Substitutions in an antibody Fv against a bacterial rhodanese domain

The target is a bacterial rhodanese domain-containing protein, possibly just one domain of it.

Target sequence: MNILNWLPFGKVPEITVKQLNKTIDHVQILDVRTALEFRQSHIKGAINLPITQFNSAHIAKLNLDPTRPVVTICLSAHRSIPATRQLNKMNFNASQLQGGMREWWRRDQPCVKGD

Starting Fv: VH: EVQLVESGGGLIQPGGSLRLSCAASGLEFDFFLASWVRQAPGKGLEWVSVITLIGNTNYADSVKGRFTISRDNSKNTLYLQMNSLRAEDTAVYYCARTLGPLDSWGQGTLVTVSS VL: DIQMTQSPSSLSASVGDRVTITCQASQDINSRLNWYQQKPGKAPKLLIYDASKLQTGVPSRFSGSGSGTDFTFTISSLQPEDIATYYCQQRRRLPLTFGQGTRLEIK

Here is the predicted structure of the unmutated complex.
């Protein structure tokens, strides 16, 4: 395993908040923040899988649709970099949300609380 | 709106090669997965291959090792390189945007493999 | 691979009839099933995705139901323009697989 692939830097595919809103009913949103962060505020329909638990076994249990894009989300688009890289290594179509939840909030986009 | 137009079909002898192209209009093409699906005359639909935005591929067993899917995102174009063609590869070949379902299809291009 | 078995292979019905087509998966696919319509000489067209969700622009006489392994496609009141072959397709895992098709004709 290349340990550098888990570092929160480097280049991965991204989508903007605008692009995500246009396609939100067609993508799978994977929020890699902590469970506490997720419960306080997240995008409706997102699945929480914290980056500390982000491995092939836990990903497999999500039964992700291989024909739908996956959008990874963290607070500021750093923790989601290694998650995006891992998903693409597993042959998913993965991108991260540019700017993460901070950008989502900055644009006053709707959020929900809880699990 | 995505529009898809296939080209490059024709008559070829067994063992020959042919390259199909699929021109897409729409800036979001390089965000989604793209597939080739074929239909032999009078028969049902058979999925052939899919490619992700970063170029990861998957193939039906019937074409693996002979066909190569690729994309040029700067030209919004999907390709299918078909080598070592056989009579059973005779079909109309469709390209399709894959966003979960195959939600947009081209009109197809006919490939006939015959002596 | 997940095999999709469609029934019937063909049927004839009159305008105004309720038409039902079934599709069975060899493994649990949850609701990851699509229905396509293909008119003669044309590309397939998506009608229903995720077993029961109607694609934009598709008339409400088309519907789908089911989950797991058993799925049903229904035309509530058959119209002349519904002459086509109908395919189900699973999207649970690669390779994507289609049913054999159901050819629908008007009496």
């Amino acid at each position: 395993m290349n340990i550098l692939n888990w570092l929160p830097f480097g280049k991965v595919p991204e989508i903007t908040v605008k692009q995500l809103n246009k396609t939100i009913d067609h993508v799978q949103i994977l929020d890699v923040r902590t469970a506490l962060e997720f419960r306080q505020s997240h995008i409706k329909g997102a699945i929480n899988l914290p980056i500390t638990q982000f491995n092939s076994a836990h990903i497999a249990k999500l039964n992700l649709d291989p024909t739908r894009p996956v959008v990874t989300i963290c607070l500021s688009a750093h923790r989601s970099i290694p998650a995006t890289r891992q998903l693409n290594k597993m042959n998913f179509n993965a991108s991260q949300l540019q700017g993460g939840m901070r950008e989502w909030w900055r644009r006053d986009q709707p959020c929900v609380k809880g699990d | 709106e995505v529009q898809l137009v296939e080209s490059g079909g024709g008559l070829i002898q067994p063992g020959g090669s042919l390259r199909l192209s699929c021109a897409a209009s729409g800036l979001e093409f390089d965000f989604f997965l793209a597939s080739w699906v074929r239909q032999a005359p009078g028969k049902g639909l058979e999925w052939v291959s899919v490619i992700t935005l970063i170029g990861n591929t998957n193939y039906a067993d019937s074409v693996k090792g002979r066909f190569t899917i690729s994309r040029d995102n700067s030209k919004n174009t999907l390709y299918l390189q078909m080598n070592s063609l056989r009579a059973e590869d005779t079909a109309v070949y469709y390209c399709a945007r894959t966003l979960g379902p195959l939600d947009s299809w081209g009109q197809g291009t006919l490939v006939t493999v015959s002596s | 691979d997940i095999q999709m078995t469609q029934s019937p292979s063909s049927l004839s019905a009159s305008v105004g009839d309720r038409v039902t087509i079934t599709c069975q998966a060899s493994q649990d696919i949850n609701s990851r099933l699509n229905w396509y319509q293909q008119k003669p000489g044309k590309a397939p067209k998506l009608l229903i995705y995720d077993a029961s969700k109607l694609q934009t622009g598709v008339p409400s006489r088309f519907s789908g139901s089911g989950s797991g392994t058993d799925f049903t496609f229904t035309i509530s009141s058959l119209q002349p323009e519904d002459i086509a072959t109908y395919y189900c397709q699973q999207r649970r895992r690669l390779p994507l697989t289609f049913g054999q098709g159901t050819r629908l004709e008007i009496k």

The site spans helix residues including K22, T23, H26 and N88, a strand around N93, and loops carrying P13, I15 and N63 to P69. Antibody residues are marked VH or VL and numbered sequentially along each chain; unmarked residues are the target's. All structures and binding outcomes here are computed predictions, with nothing measured experimentally. Each mutant is made from, and compared with, the best design so far, the incumbent.

The first mutant changes L to I at VH position 53, R to H at VL 32 and L to F at VL 94. The old residues respectively contact P13 and N93, hydrogen-bond to the N63 backbone, and graze P66 and T67. Predicted binding is stronger, and this becomes the incumbent. VH I53 keeps its contacts, VL H32 loses the hydrogen bond, and VL F94 lies against P66 and T67. The larger ring may help, but no substitution is isolated.

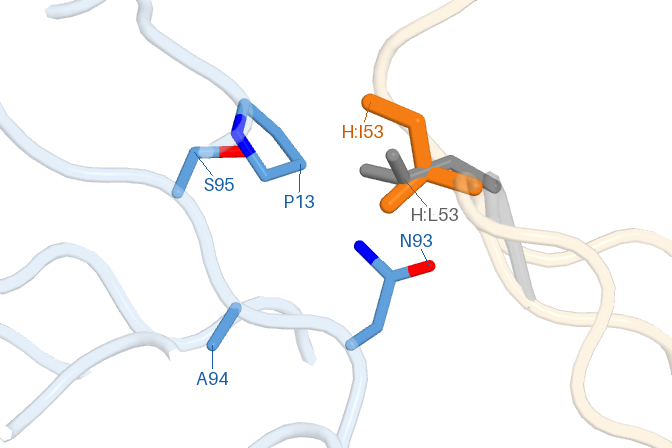
VH L to I at position 53 near P13 and N93, with the old side chain gray, the new orange and target residues blue. These views use one predicted model apiece and draw its polar contacts as dashes; the description keeps to bonds found in a majority of the models.

Next come F to I at VH position 32, which brushes P69 and N93, and R to G at VL 92, which hydrogen-bonds to N63. The mutant is predicted to bind far worse. That bond disappears, and VH F31, L33 and T52 each lose a contact. Either substitution could unsettle the loops.

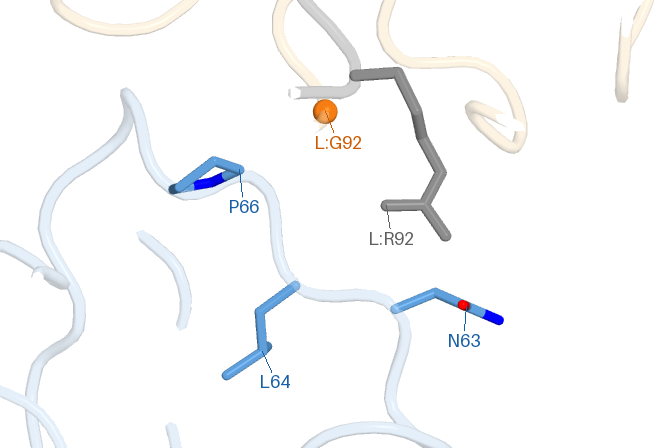
VL R to G at position 92, with N63 and P66.

I to V at VH position 53, against P13 and N93, is paired with G to A at VH 100, whose backbone hydrogen-bonds to T67. Predicted binding is much weaker. VH V53 retains its contacts, but VH A100 bonds to H26 instead of T67, suggesting that even a methyl group displaces this loop.

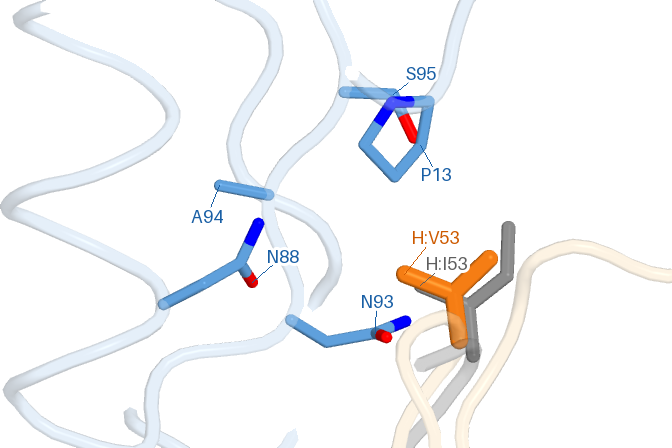
VH I to V at position 53, with P13 and N93.

Another mutant takes L to F at VH position 33, which lies against T67 to P69 and N93, and G to L at VH 100, the partner of T67. This is predicted to weaken binding greatly. VH F33 loses R68 and P69, while VH L100 meets R68 without bonding to T67. Both may be too bulky.

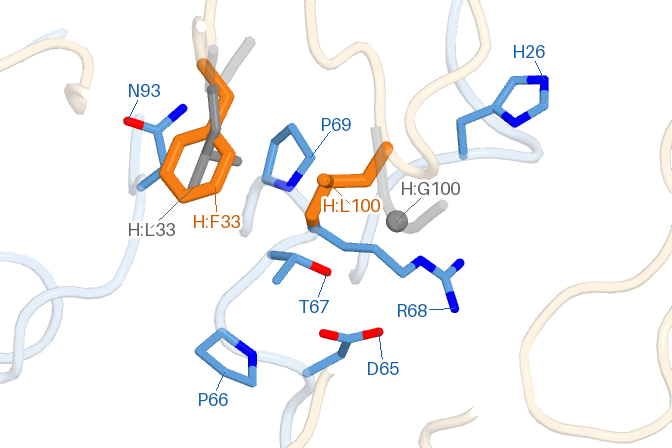
VH L to F at position 33 and G to L at 100, with T67, R68 and P69.

L to A at VH position 99 shortens a side chain touching H26 and P69, while G to T at VH 100 again replaces the glycine bonded to T67. The pair is predicted to bind worse. VH A99 only skims T67, and VH T100 bonds to R68 instead. Each replacement of this glycine forfeits its T67 bonds, a plausible common cause.

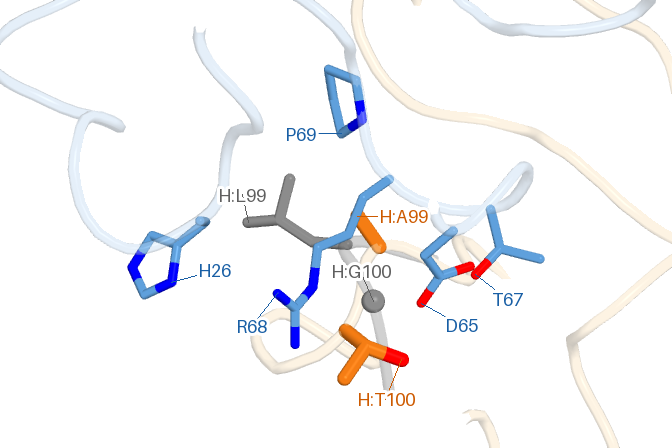
VH L to A at position 99 and G to T at 100, with H26, T67 and R68.

I to N at VH position 53 puts an amide where isoleucine touches P13 and N93. The substitution is predicted to strengthen binding and is carried forward. VH N53 gives up P13 but keeps N93 and adds hydrogen bonds to S95 and the A94 backbone. This strand apparently rewards a polar side chain able to satisfy its exposed groups.

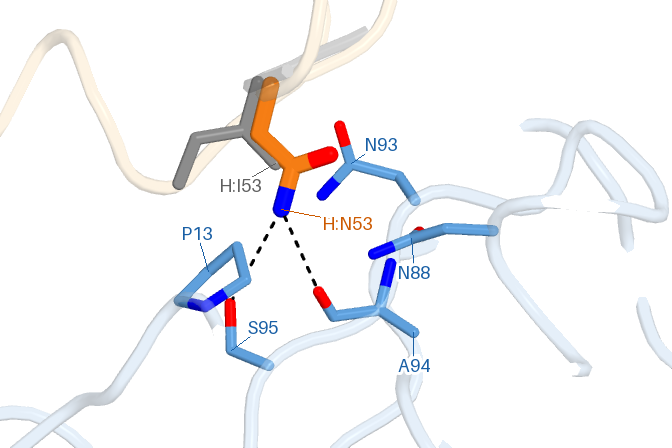
VH I to N at position 53, with N93, A94 and S95.

H to R at VL position 32, which rests on D65, restores the starting residue. Predicted binding is essentially unchanged, so the incumbent stays. Arginine regains the hydrogen bond to the N63 backbone, which seems to add little here.

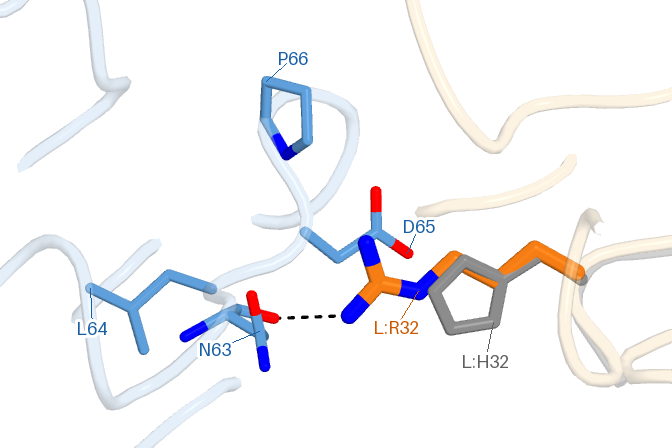
VL H to R at position 32, with N63 and D65.

Three substitutions follow together: T to D at VH position 52, Y to Q at VL 49 and F to V at VL 94. The old residues touch N93, H26, and P66 with T67, respectively. Predicted binding is far weaker, and no reliable bound arrangement emerges. Removing two rings and adding a charge could each be costly, but the cause cannot be located.

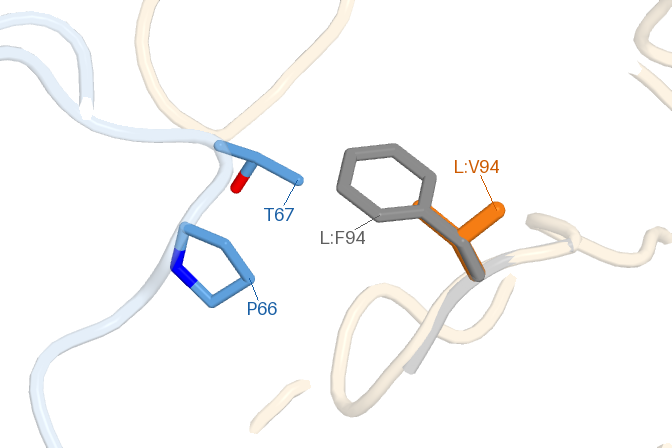
VL F to V at position 94, overlaid on the incumbent's pose, with P66 and T67.

L to A at VH position 99, against H26 and P69, is now combined with H to R at VL 32, against D65. This mutant is predicted to bind better and becomes the incumbent. VH A99 keeps H26, and VL R32 bonds to the N63 backbone. VH L27, E28 and F32 gain contacts with K22, T23 and H26, respectively, though a few others lapse. Since the arginine alone was neutral, alanine probably supplies the gain, perhaps by letting the first VH loop settle against the helix.

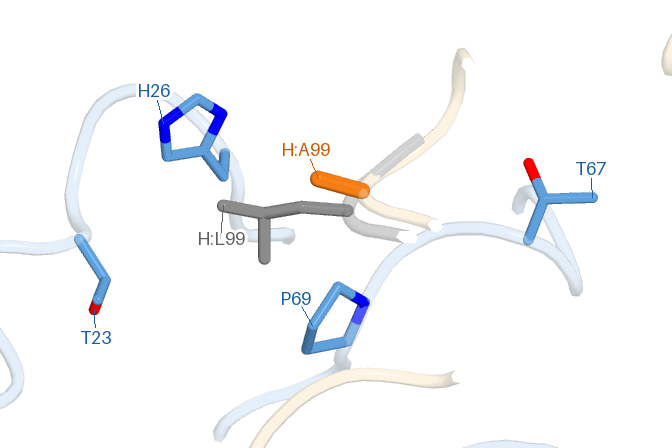
VH L to A at position 99, with H26 and P69.

R to H at VH position 97 alters a residue that scarcely reaches H26. Predicted binding is weaker. Histidine makes no lasting target contact, and the newly gained helix contacts of VH L27, E28 and F32 vanish. The arginine may support that loop indirectly.

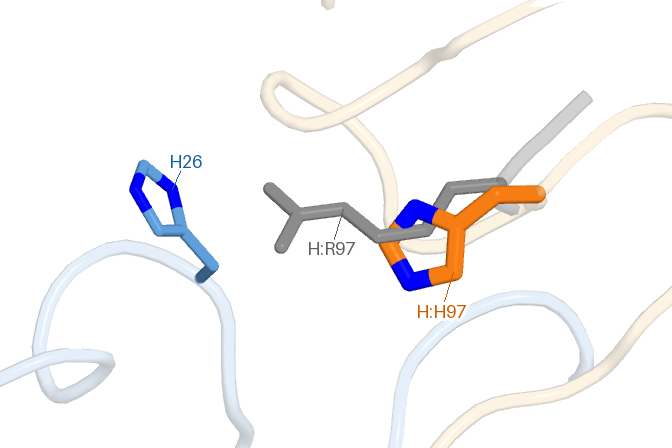
VH R to H at position 97, with H26.

The next mutant carries I to V at VH position 54, on P13 and N88; T to L at VH 98, on T67; and R to H at VL 91, which salt-bridges D65 and bonds to T67. Predicted binding holds level, and none is kept. Both VH positions retain their partners, and VL H91 hydrogen-bonds to D65 and T67. Losing the salt bridge may be offset by removing a positive charge near R68.

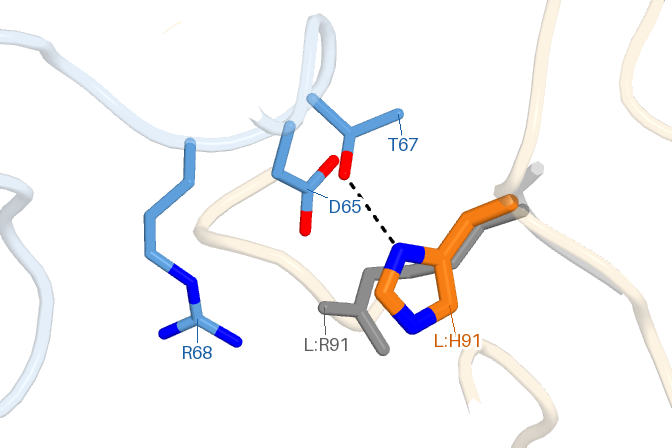
VL R to H at position 91, with D65, T67 and R68.

L to E at VH position 27, on K22, joins F to Q at VH 31 and Y to L at VL 49, which has no stable target contact. The phenylalanine sits among I15, T23, V27, P69, V71 and S95. The combination is predicted to bind much worse. VH E27 hardly reaches K22, and VH Q31 retains only I15 and a backbone bond to N93. Poor filling of this largely hydrophobic pocket is a likely contributor.

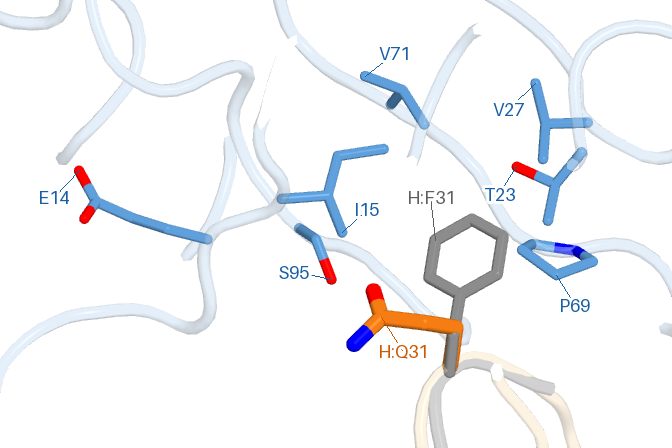
VH F to Q at position 31, with I15, V27, P69 and V71.

F to L at VH position 31, in the same pocket, accompanies N to L at VH 56, which hydrogen-bonds to N91 and the N88 backbone, and R to W at VH 97, near H26. These are predicted to weaken binding sharply. VH L31 packs against only T23 and P69, VH L56 loses both bonds, and VH W97 makes no stable target contact. All three could contribute.

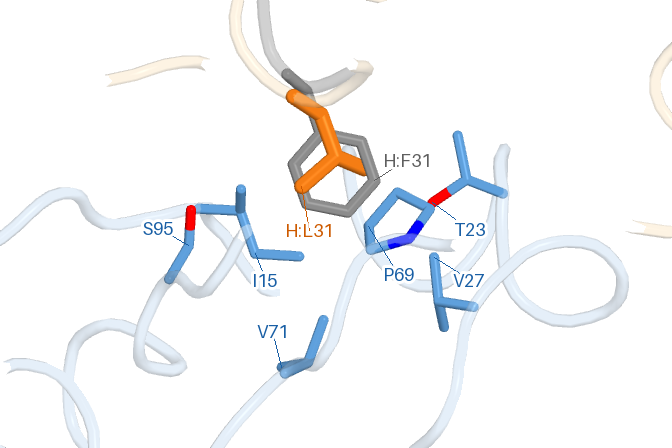
VH F to L at position 31, with I15, T23, P69 and V71.

R to K at VL position 91 changes the partner of D65 and T67. Predicted binding is about the same, and the incumbent stands. Lysine keeps the salt bridge but loses T67, suggesting that contact is dispensable.

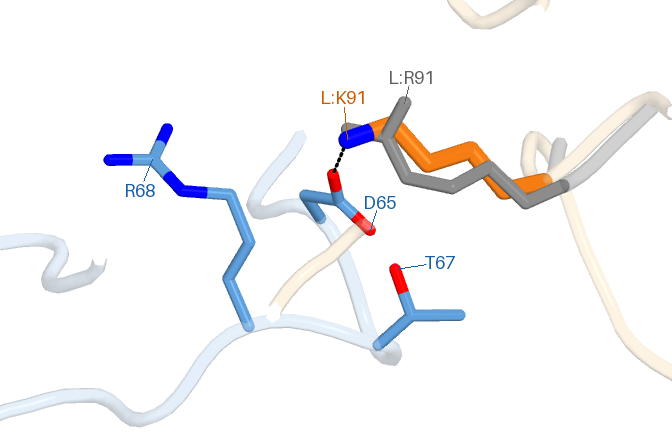
VL R to K at position 91, with D65 and T67.

R to I at VL position 92 replaces a residue now only brushing N63 and P66. The mutant is predicted to bind about as well and is set aside. Isoleucine just grazes P66, as might be expected at the rim of the interface.

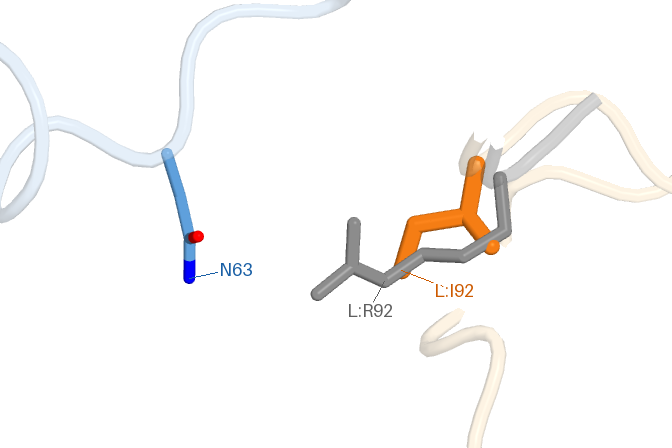
VL R to I at position 92, with N63.

F to V at VH position 31, the pocket residue, comes with F to M at VH 32, which covers T23, H26 and P69. Predicted binding is far weaker. VH M32 preserves those contacts, whereas VH V31 touches only I15 and loses the backbone bond to N93. Suspicion again falls on an underfilled pocket.

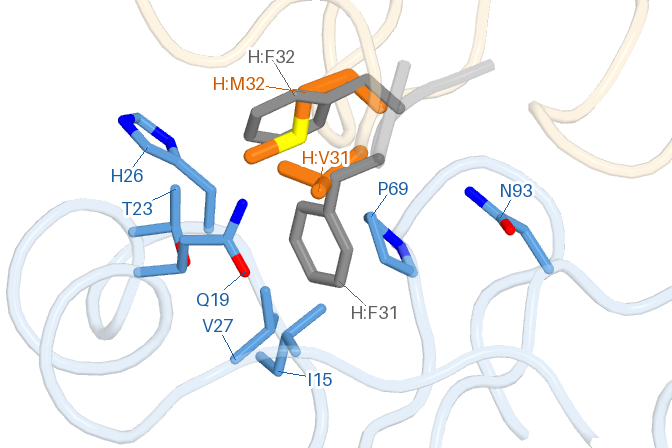
VH F to V at position 31 and F to M at 32, with I15, T23, H26 and P69.

A to L at VH position 99, on H26, is combined with R to K at VL 32, on N63 and D65, and R to M at VL 92, at the rim. The mutant is predicted to bind worse. VH L99 regains P69, but VH E28, F31 and F32 lose helix contacts, and VL K32 loses the N63 bond. This fits leucine holding the first VH loop away from the helix, without proving it.

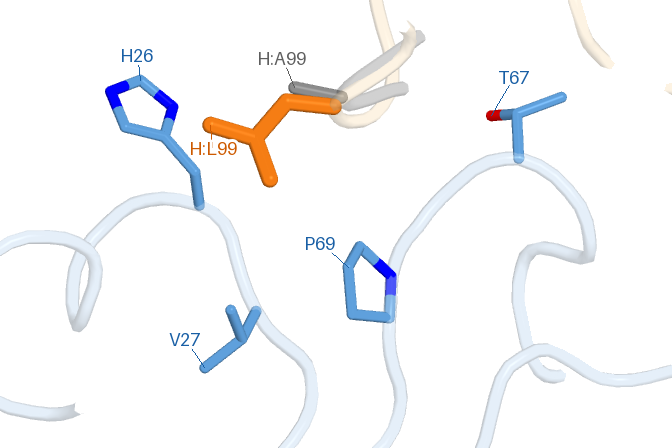
VH A to L at position 99, with H26 and P69.

R to H at VL position 91, the partner of D65 and T67, is paired with R to K at VL 92, beside N63 and P66. Predicted binding barely changes, leaving the incumbent in place. VL H91 again bonds to D65 and T67, while VL K92 skims P66, so neither arginine appears essential.

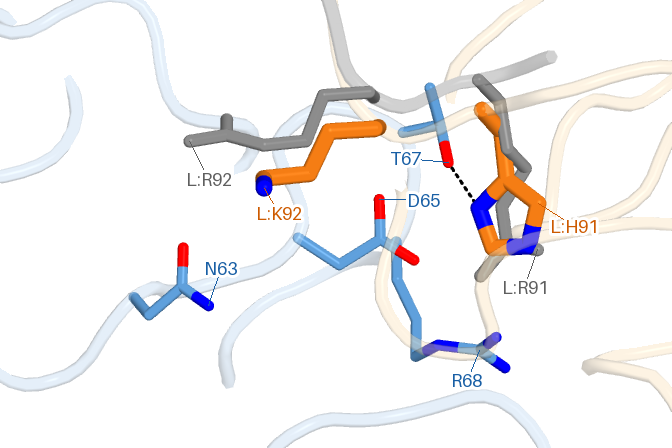
VL R to H at position 91 and R to K at 92, with D65 and T67.

The best design overall carries L to N at VH position 53, L to A at VH 99 and L to F at VL 94. It is predicted to bind far better than the start, with a confidently modelled interface.

Final Fv: VH: EVQLVESGGGLIQPGGSLRLSCAASGLEFDFFLASWVRQAPGKGLEWVSVITNIGNTNYADSVKGRFTISRDNSKNTLYLQMNSLRAEDTAVYYCARTAGPLDSWGQGTLVTVSS VL: DIQMTQSPSSLSASVGDRVTITCQASQDINSRLNWYQQKPGKAPKLLIYDASKLQTGVPSRFSGSGSGTDFTFTISSLQPEDIATYYCQQRRRFPLTFGQGTRLEIK

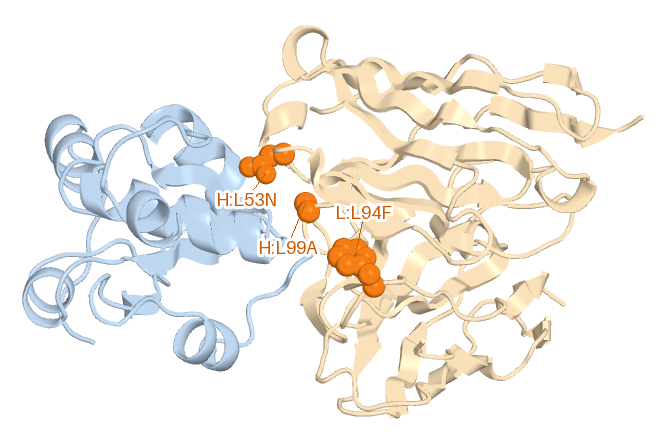
The final complex, with the target pale blue, the binder pale orange and side chains that differ from the start as orange spheres.

Against this target, the predictions favor phenylalanine at VH 31 to fill the pocket around I15, V27, P69 and V71, and asparagine at VH 53 to hydrogen-bond along N93 to S95. They favor a small residue at VH 99 beside H26, glycine at VH 100 against T67, and arginine at VH 97 in apparent support. A ring at VL 94 seems to suit P66 and T67, though it is never tested alone. At VL 91, arginine, lysine and histidine all engage D65, while VL 92 tolerates isoleucine or lysine. The changes to avoid, judging mostly from combined substitutions, are shrinking VH 31, adding a side chain at VH 100, enlarging VH 99 and replacing VH R97.